Engineer: The starting design is a 67-residue minibinder against the DNA mismatch endonuclease Vsr from Hyphomicrobiales.

Target: MVNIVGMTQNVDVHSRIMRAIRKTNTKPEIAVRRLLHASGFRFRLYRKDLPGTPDIVLPRHRSVVFVHGCFWHQHTGCRHAKLPRTRTEYWLPKLARNVERDTQSSDALTRLGWRVHVVWECELNDKQTLSDRLGKFLVGCDEVC

Starting design: QNSPHSLLSREARREVIRILRELRERYAGSPRKARLIQDLIDQVKYQRLKNMEVMMKLEDLLDKLAQ

This is the structural model for those sequences.
Amino acid sequence: MVNIVGMTQNVDVHSRIMRAIRKTNTKPEIAVRRLLHASGFRFRLYRKDLPGTPDIVLPRHRSVVFVHGCFWHQHTGCRHAKLPRTRTEYWLPKLARNVERDTQSSDALTRLGWRVHVVWECELNDKQTLSDRLGKFLVGCDEVC
Amino acid sequence: QNSPHSLLSREARREVIRILRELRERYAGSPRKARLIQDLIDQVKYQRLKNMEVMMKLEDLLDKLAQ
Repeated sequence: MVNIVGMTQNVDVHSRIMRAIRKTNTKPEIAVRRLLHASGFRFRLYRKDLPGTPDIVLPRHRSVVFVHGCFWHQHTGCRHAKLPRTRTEYWLPKLARNVERDTQSSDALTRLGWRVHVVWECELNDKQTLSDRLGKFLVGCDEVC
Repeated sequence: QNSPHSLLSREARREVIRILRELRERYAGSPRKARLIQDLIDQVKYQRLKNMEVMMKLEDLLDKLAQ
């Protein structure tokens, strides 16, 4: 028999601990904010009312930026996204669900009229290239180089 | 980089312990389940756990609490 009361009481613990590990003011998020600020863009920190709770919101550009860990969000072709060698039956479904959730959030944001960009943490190794990429995204049609 | 292979940060460690202590209070009436929660608290406090190890241990703990 399923313990419904115990499961209900514990449902928030997983989410809260995941958030503690991925705090919104993490080192990668701060680095991206500094690049945006140095480039002259204005932004707000996450808005809870938006699908996926984007890390960075730029209302003037009707745009959001997610800062994704390469493993947790499965960055295609990235060495940091290698699957664990053990307990694959545990990890594969969990990581697939994260990717599905990311797609659902991006689709929902697009339906609300927001432009969506993802910054992968590995991109912080080359801040100039990242800064150029963000500029092109925020201006659109590659007007900034 | 805050990867699954990175050690749990000092700030995250404090918050994880706080959340686990709150969970333990919910099970004050079950010494066995409270012990399981305390074991994870101790691992987080005293072992150098990676982010992925914390999540795997948490998932295992929550499964045991639901039994």

How does it sit?

Analyst: The structures and outcomes here are all computed predictions, with nothing measured. The binder's first helix lies along target Val13, Arg16, Ile17 and Ala20. Its third helix sets Met55 among target His14, Met18, Ile21 and Trp72, while its N-terminal loop reaches target Phe71 and His80.

Engineer: In the first helix, Arg18 sits near target Arg16, and Arg26 holds target Gln9 and Asp12. In the third, Leu62 touches target Asn10. Would Arg18Gln + Arg26Gly + Leu62Val be a step backward?

Analyst: Yes, predicted binding worsens, and no reliable pose emerges. Glycine removes the salt bridge to target Asp12 and may loosen the helix, though the other edits could contribute.

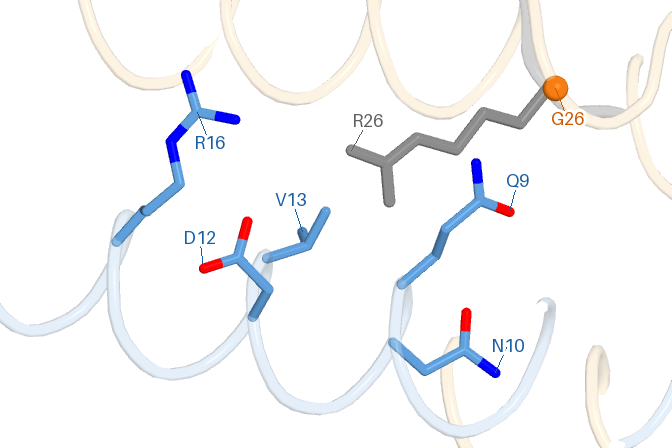
Arg26Gly near target Gln9, Asp12 and Arg16, with the old side chain gray, the new one orange and target residues blue. Throughout, dashed lines are the polar contacts of just the one model drawn; a bond that most other predictions lack is treated as absent in the text.

Engineer: Glu59, in the third helix, hydrogen-bonds to target His14 and pairs with target Lys94. Arg35, in the second, has no steady contact. Is Arg18Ala + Arg35Gln + Glu59Asp a downgrade from the start?

Analyst: No, essentially a lateral move in the predictions. Asp59 loses the salt bridge but hydrogen-bonds to target His14 and Tyr90, while Ala18 and Gln35 make no lasting contact. Less repulsion from target Arg16 may help offset the loss. The starting design stays.

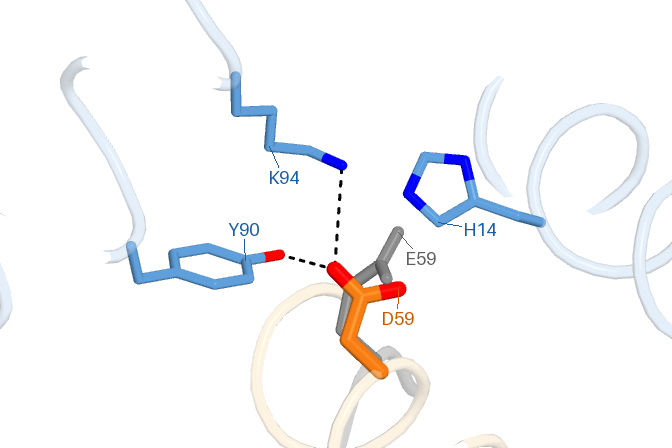
Glu59Asp beside target His14, Tyr90 and Lys94.

Engineer: In the third helix, Met52 rests on target Pro84 and Trp91, and Leu58 on target His14 and Ile17. Leu40, in the second, has no target partner. Would Leu40Phe + Met52Ile + Leu58Val bind more weakly or more strongly?

Analyst: Probably neither; predicted binding is roughly equal, so the edits are dropped. Ile52 keeps both partners, Val58 keeps only target Ile17, and Phe40 gains none. Enough hydrophobic packing seems to survive.

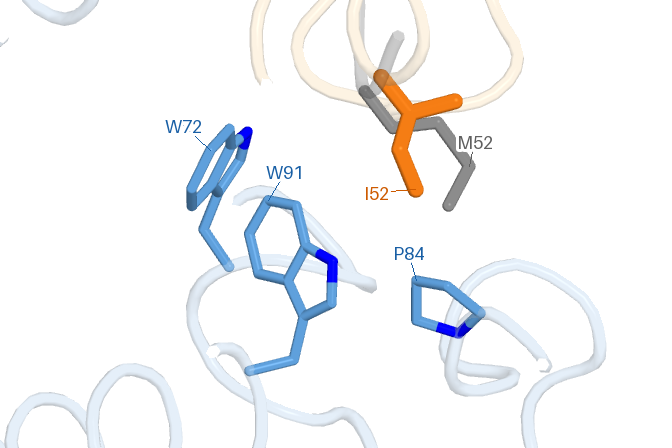
Met52Ile beside target Trp72, Pro84 and Trp91.

Engineer: Leu20, in the first helix, leans on target Ile17, and Leu62 on target Asn10. Would Leu20Pro + Leu62Tyr set the binder back?

Analyst: Yes, modelled binding worsens, with no dependable placement. Proline lacks the backbone hydrogen a helix needs, making it the likelier culprit, but tyrosine's effect is not separated.

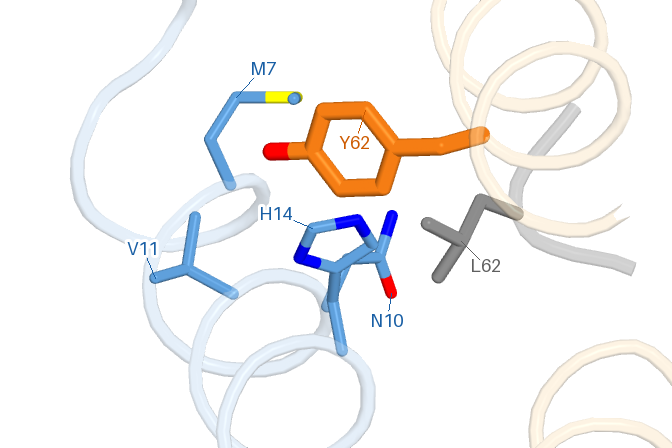
Leu62Tyr near target Met7, Asn10 and His14.

Engineer: In the N-terminal loop, Asn2 bonds to the backbone of target Ile21, Pro4 touches target Phe71 and Trp72, and Ser6 has no steady partner. Should Asn2Glu + Pro4Phe + Ser6Asp count as a downgrade?

Analyst: No, a predicted upgrade, and it becomes the best design so far. Glu2 lies against target Arg22 and bonds through its backbone to target His80. Phe4 keeps both aromatic partners and adds target Met18, while Asp6 holds nothing steadily. The larger ring may fill that hydrophobic patch better, though the credit is shared.

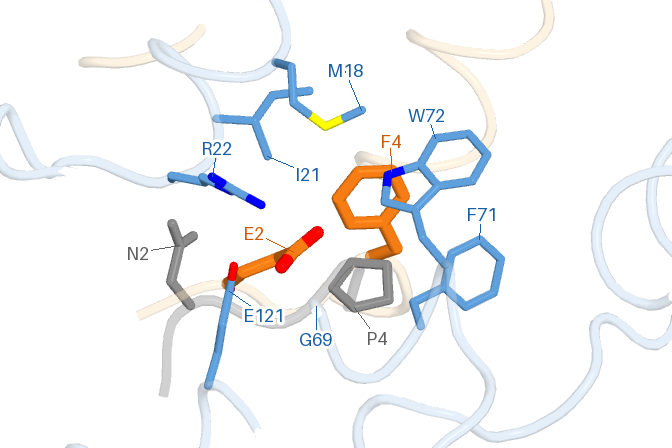
Asn2Glu + Pro4Phe near target Met18, Arg22, Phe71 and Trp72.

Engineer: Glu2 and Phe4 sit as you describe, and the third helix's Met56 touches target Arg87, Tyr90 and Trp91. Would Glu2Tyr + Phe4Tyr + Met56Lys weaken or strengthen binding?

Analyst: Weaken it, most likely; the prediction gives no trustworthy pose. Lysine would bring positive charge beside target Arg87, and the tyrosines may fit the loop's site poorly.

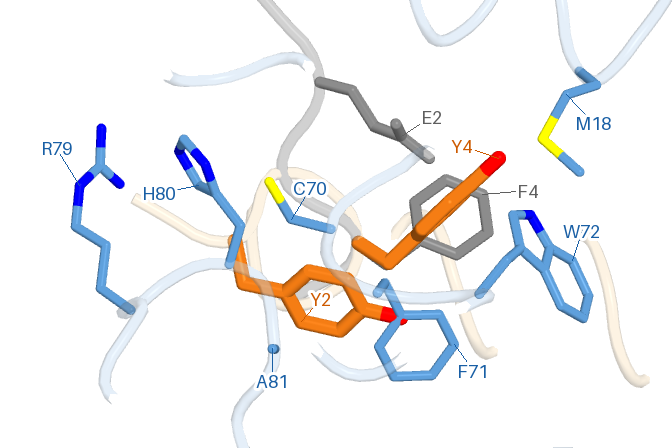
Glu2Tyr + Phe4Tyr laid onto the earlier pose, near target Met18, Phe71, Trp72 and His80.

Engineer: Glu2 meets target Arg22, Ser3 grazes target His80, and Leu58 faces target Ile17. Would Glu2Ile + Ser3Leu + Leu58Glu be a step backward?

Analyst: Yes, predicted binding worsens sharply, and the placement is uncertain. Burying glutamate against a hydrophobic side chain is one plausible cost.

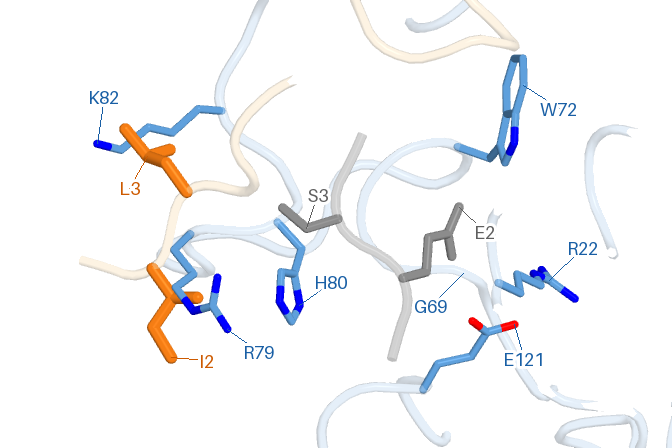
Glu2Ile + Ser3Leu laid onto the earlier pose, near target Arg22, His80 and Glu121.

Engineer: In the third helix, Asn51 touches target Ile21, while Glu59 bonds to target His14, Tyr90 and Lys94. Is Asn51Ser + Glu59Leu a downgrade?

Analyst: No, a large predicted upgrade, and both edits carry forward. The binder shifts, with Ser51 keeping target Ile21 and hydrogen-bonding to target Trp72, and Leu59 lying against target Arg87 and Tyr90. A smaller polar residue and a nonpolar one may together allow a closer fit that outweighs the lost salt bridge.

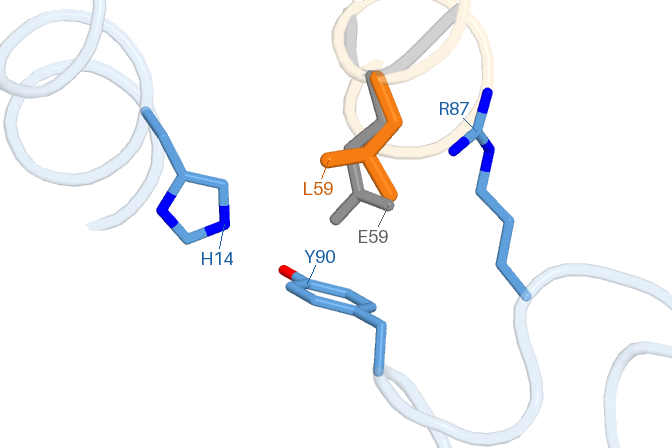
Glu59Leu near target His14, Arg87 and Tyr90, with the old binder laid onto the new pose.

Engineer: In this pose, the loop's Leu8 touches target Ile21 and the first helix's Glu15 touches target Ala20. Would Leu8Arg + Glu15Tyr bind more weakly or more strongly?

Analyst: Far more weakly, by the prediction. Arg8 reaches target Thr26 and forms a salt bridge with target Glu121, while Tyr15 stays on target Ala20. Binder Asp6 loses a backbone hydrogen bond to that same glutamate, so the new bridge may come at the price of disturbing the loop.

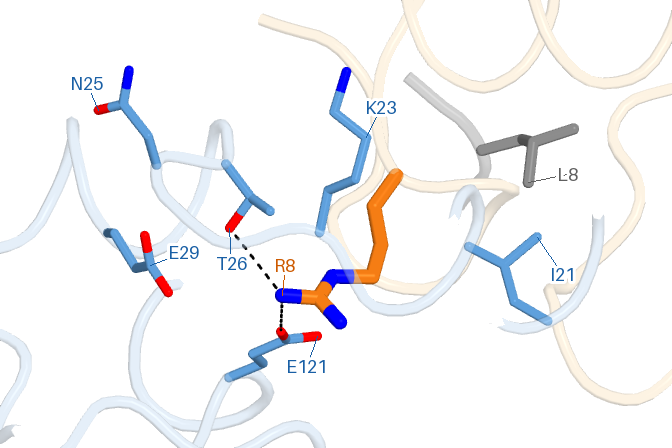
Leu8Arg near target Ile21, Thr26 and Glu121.

Engineer: Leu7 brushes target Asn25. Arg10 in the first helix and Arg48 in a later loop have no steady partners. Would Leu7Tyr + Arg10Pro + Arg48Pro be a step backward?

Analyst: No, a predicted step forward, giving the best design so far. Tyr7 lies against target Lys27 and Pro28, while binder Gln1 gains target Arg22 and Thr24. The ring may anchor the loop. Neither proline holds the target, but both might help by stiffening the backbone.

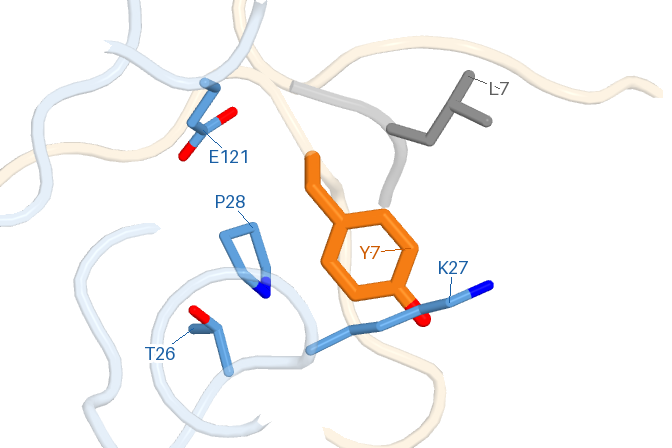
Leu7Tyr near target Thr26, Lys27 and Pro28.

Engineer: Beside Tyr7, Asp6 now bonds to the backbone of target Cys70 and Phe71, and Ser51 still bonds to target Trp72. Is the reversion Asp6Ser + Tyr7Leu + Ser51Asn a downgrade?

Analyst: Yes, a large computed downgrade. The pose moves, Ser6 and Leu7 have no stable contacts, and Asn51 retains only target Ile21. Losing several anchors together probably explains it.

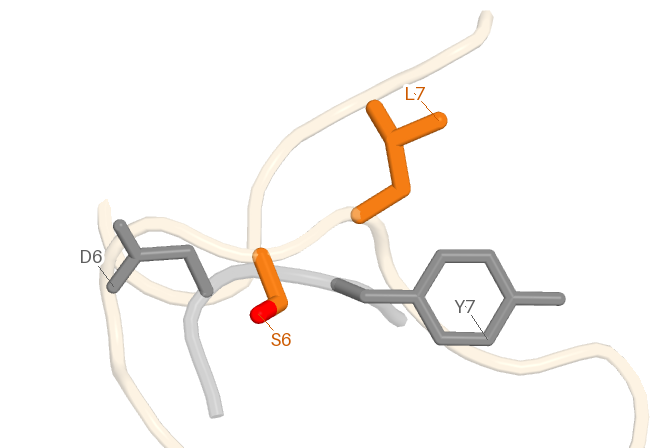
Asp6Ser + Tyr7Leu, with the old binder laid onto the new pose and no target residue close enough to draw.

Engineer: Leu23, in the first helix, touches target Asn10 and Val13, and Leu59 touches target Ile4, Arg87 and Tyr90. Would Leu23Trp + Ser51Asn + Leu59Met weaken or strengthen binding?

Analyst: Much weaker binding is expected. Trp23 hydrogen-bonds to target Asn10, but Asn51 loses target Trp72 and Met59 loses target Ile4. The binder shifts and sheds N-terminal contacts, which may outweigh the new bond.

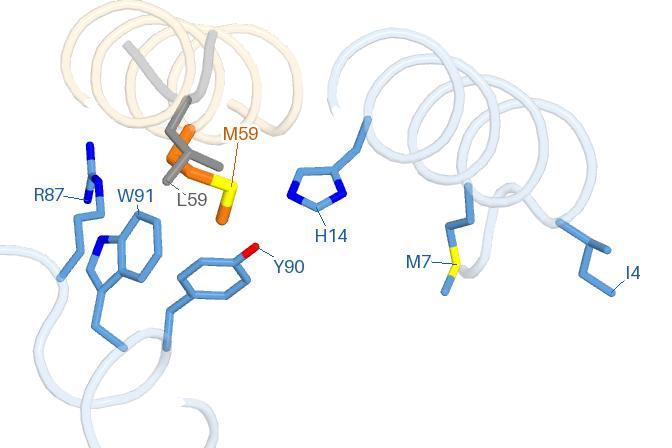
Leu59Met near target Ile4, Arg87 and Tyr90.

Engineer: Met55 nestles among target His14, Met18, Ile21, Trp72 and Trp91. Asp60 pairs with target Arg87, and Leu8 skims target Ile21. Would Leu8Ala + Met55Thr + Asp60Leu set the binder back?

Analyst: Yes, predicted binding falls steeply, without a convincing pose. Threonine probably underfills methionine's pocket, and leucine cannot keep the salt bridge.

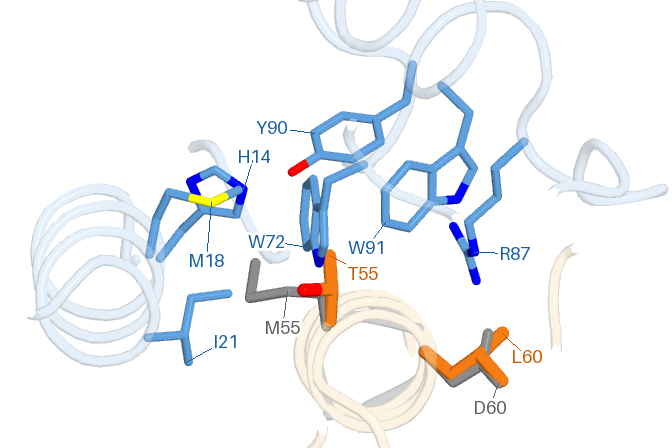
Met55Thr + Asp60Leu laid onto the earlier pose, near target Met18, Trp72, Arg87 and Trp91.

Engineer: Glu15 rests on target Ala20, Leu59 sits as before, and Leu65, late in the third helix, grazes target Gln9 and Asn10. Should Glu15Asp + Leu59Met + Leu65Gly count as a downgrade?

Analyst: Yes, a large predicted one. Asp15 hardly reaches the target, Gly65 has no steady contact, and Met59 trades target Ile4 and Arg87 for His14. Leucine's branched shape may fit better there, and glycine may fray the helix.

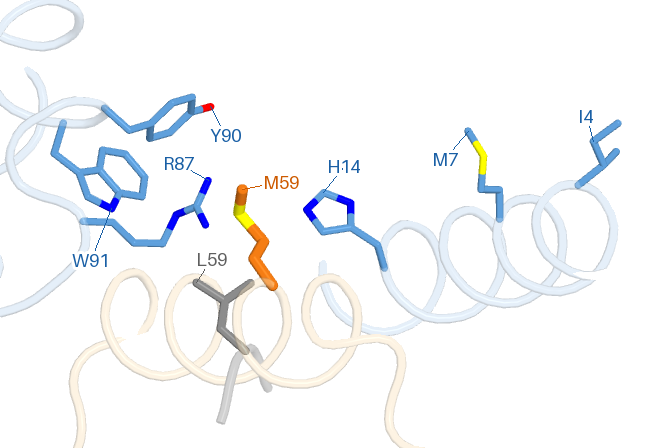
Leu59Met near target Ile4, His14, Arg87 and Tyr90.

Engineer: Ala12, in the first helix, lightly touches target Ala20 and Ile21, while Met55 fills its pocket and Leu59 lies by target Tyr90. Would Ala12Val + Met55Ile + Leu59Gln bind more weakly or more strongly?

Analyst: Far more weakly, most likely, with no reliable modelled pose. Isoleucine may lack methionine's reach, and glutamine puts a polar group where leucine packs.

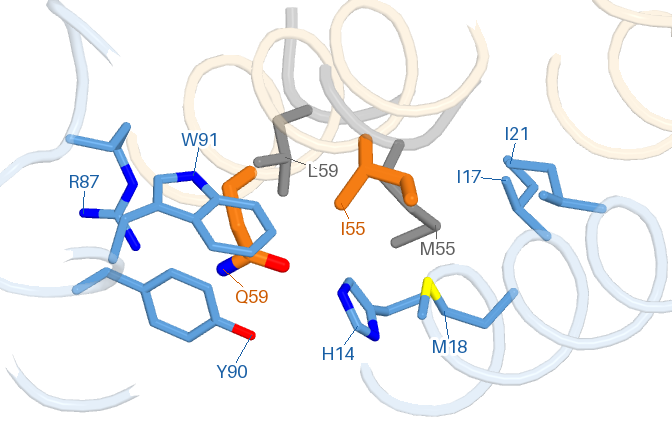
Met55Ile + Leu59Gln near target His14, Met18, Tyr90 and Trp91.

Engineer: Ser51 and Met55 both contact target Ile21 and Trp72. Would Ser51Asn + Met55Arg be a step backward?

Analyst: Yes, computed binding worsens greatly. In a shifted pose, Asn51 keeps only target Ile21 and Arg55 only target Met18. The largely hydrophobic pocket probably accommodates a charge poorly.

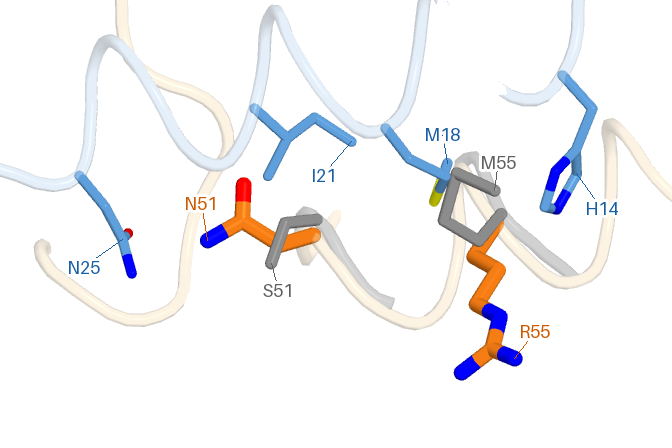
Ser51Asn + Met55Arg near target His14, Met18 and Ile21, with the old binder laid onto the new pose.

Engineer: Tyr7 rests on target Lys27 and Pro28. Next to Ser51, Met52 now touches target Phe71 and Trp72. Is Tyr7Asp + Ser51Trp + Met52Val a downgrade?

Analyst: Yes, a large predicted downgrade. Trp51 spreads across target Met18, Ile21, Phe71, Trp72 and Trp91, and Val52 meets target Phe71 and Trp91. But the binder moves, Asp7 holds nothing, and other N-terminal contacts disappear. The added bulk may push the binder out of its better fit.

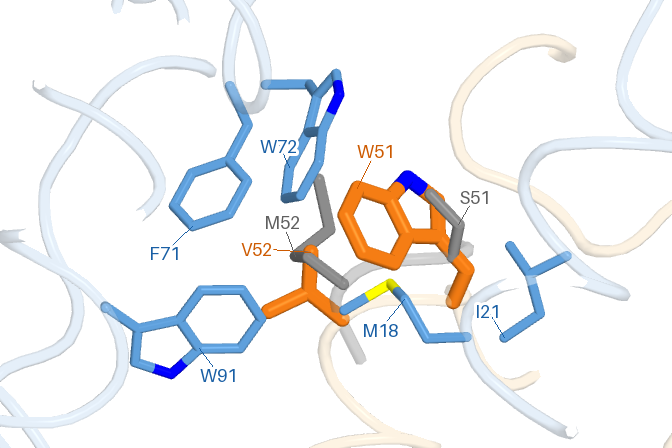
Ser51Trp + Met52Val among target Met18, Ile21, Phe71, Trp72 and Trp91.

Engineer: Glu2 now touches target Gly52 and Arg101, the loop residue Lys50 bonds to target His80, and Leu62 skims the target's N-terminal stretch. Would Glu2Ala + Lys50Leu + Leu62Met weaken or strengthen binding?

Analyst: It is predicted to weaken greatly, leaving the pose unresolved. Removing a glutamate beside arginine and a hydrogen-bonding lysine could cost both loops their grip.

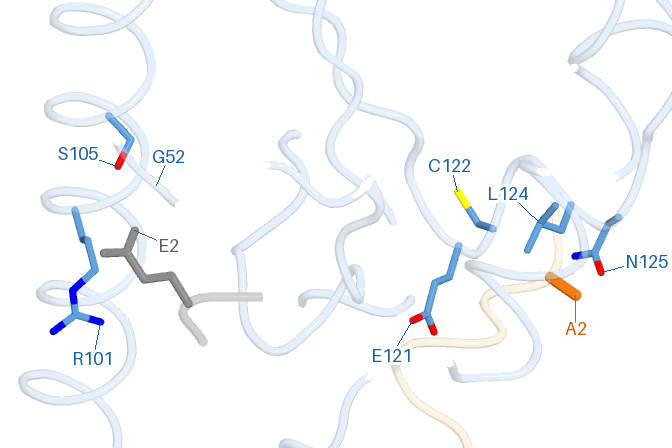
Glu2Ala laid onto the earlier pose, near target Gly52, Arg101 and Glu121.

Engineer: With Ser51 and Met52 against target Trp72 and Leu62 only loosely engaged, would Ser51Asn + Met52Asn + Leu62Phe be a step backward?

Analyst: Yes, modelled binding is far worse. Phe62 gains target Asn10, Val13 and His14, but the pose shifts, Asn51 loses the hydrogen bond and Asn52 disengages. Extra packing at one end of the helix apparently cannot repay losses at the other.

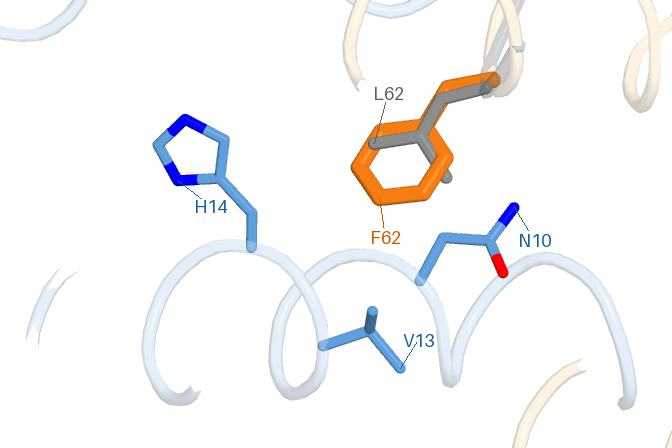
Leu62Phe near target Asn10, Val13 and His14, with the old binder laid onto the new pose.

Engineer: Which design comes out best overall?

Analyst: The one carrying Asn2Glu + Pro4Phe + Ser6Asp + Leu7Tyr + Arg10Pro + Arg48Pro + Asn51Ser + Glu59Leu. It is predicted to bind far better than the start, and its interface is modelled with confidence.

Final design: QESFHDYLSPEARREVIRILRELRERYAGSPRKARLIQDLIDQVKYQPLKSMEVMMKLLDLLDKLAQ

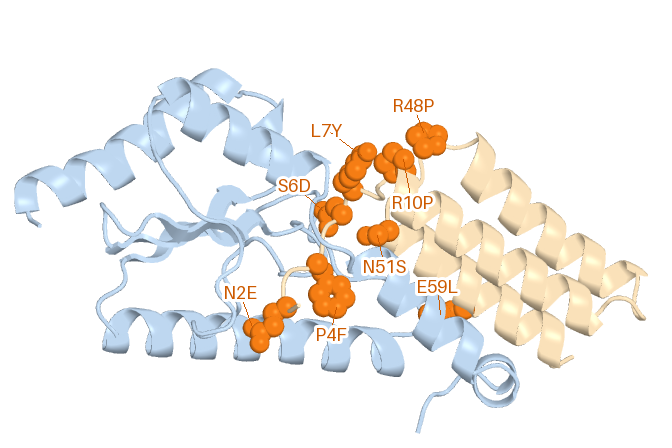
The final complex, with the target pale blue, the binder pale orange and side chains that differ from the start as orange spheres.

Engineer: What does this target want from a binder?

Analyst: The predictions favor a hydrophobic face on the third helix: Met55 reaching among target Met18, Ile21, Trp72 and Trp91, nonpolar residues at 52, 56 and 58, and leucine at 59 against target Ile4, Arg87 and Tyr90. At 51 they favor a small serine bonding to target Trp72.

In the N-terminal loop, they favor Glu2 beside target Arg101, aromatic Phe4 on target Trp72, Asp6 bonding to the target backbone, and Tyr7 on target Lys27 and Pro28. The first helix covers target Val13 and Ile17 with aliphatic side chains. Salt bridges line the edges: Glu22 to target Arg16, Arg26 to target Asp12, and Asp60 and Asp63 to target Arg87.

Because the edits come in groups, single-position lessons remain inferences. Still, the predictions argue against charge at 55, 56 or 58, shorter branched residues at 55, larger ones at 51, proline or glycine within the contacting stretches of helix, and new contacts that dislodge the N-terminal loop.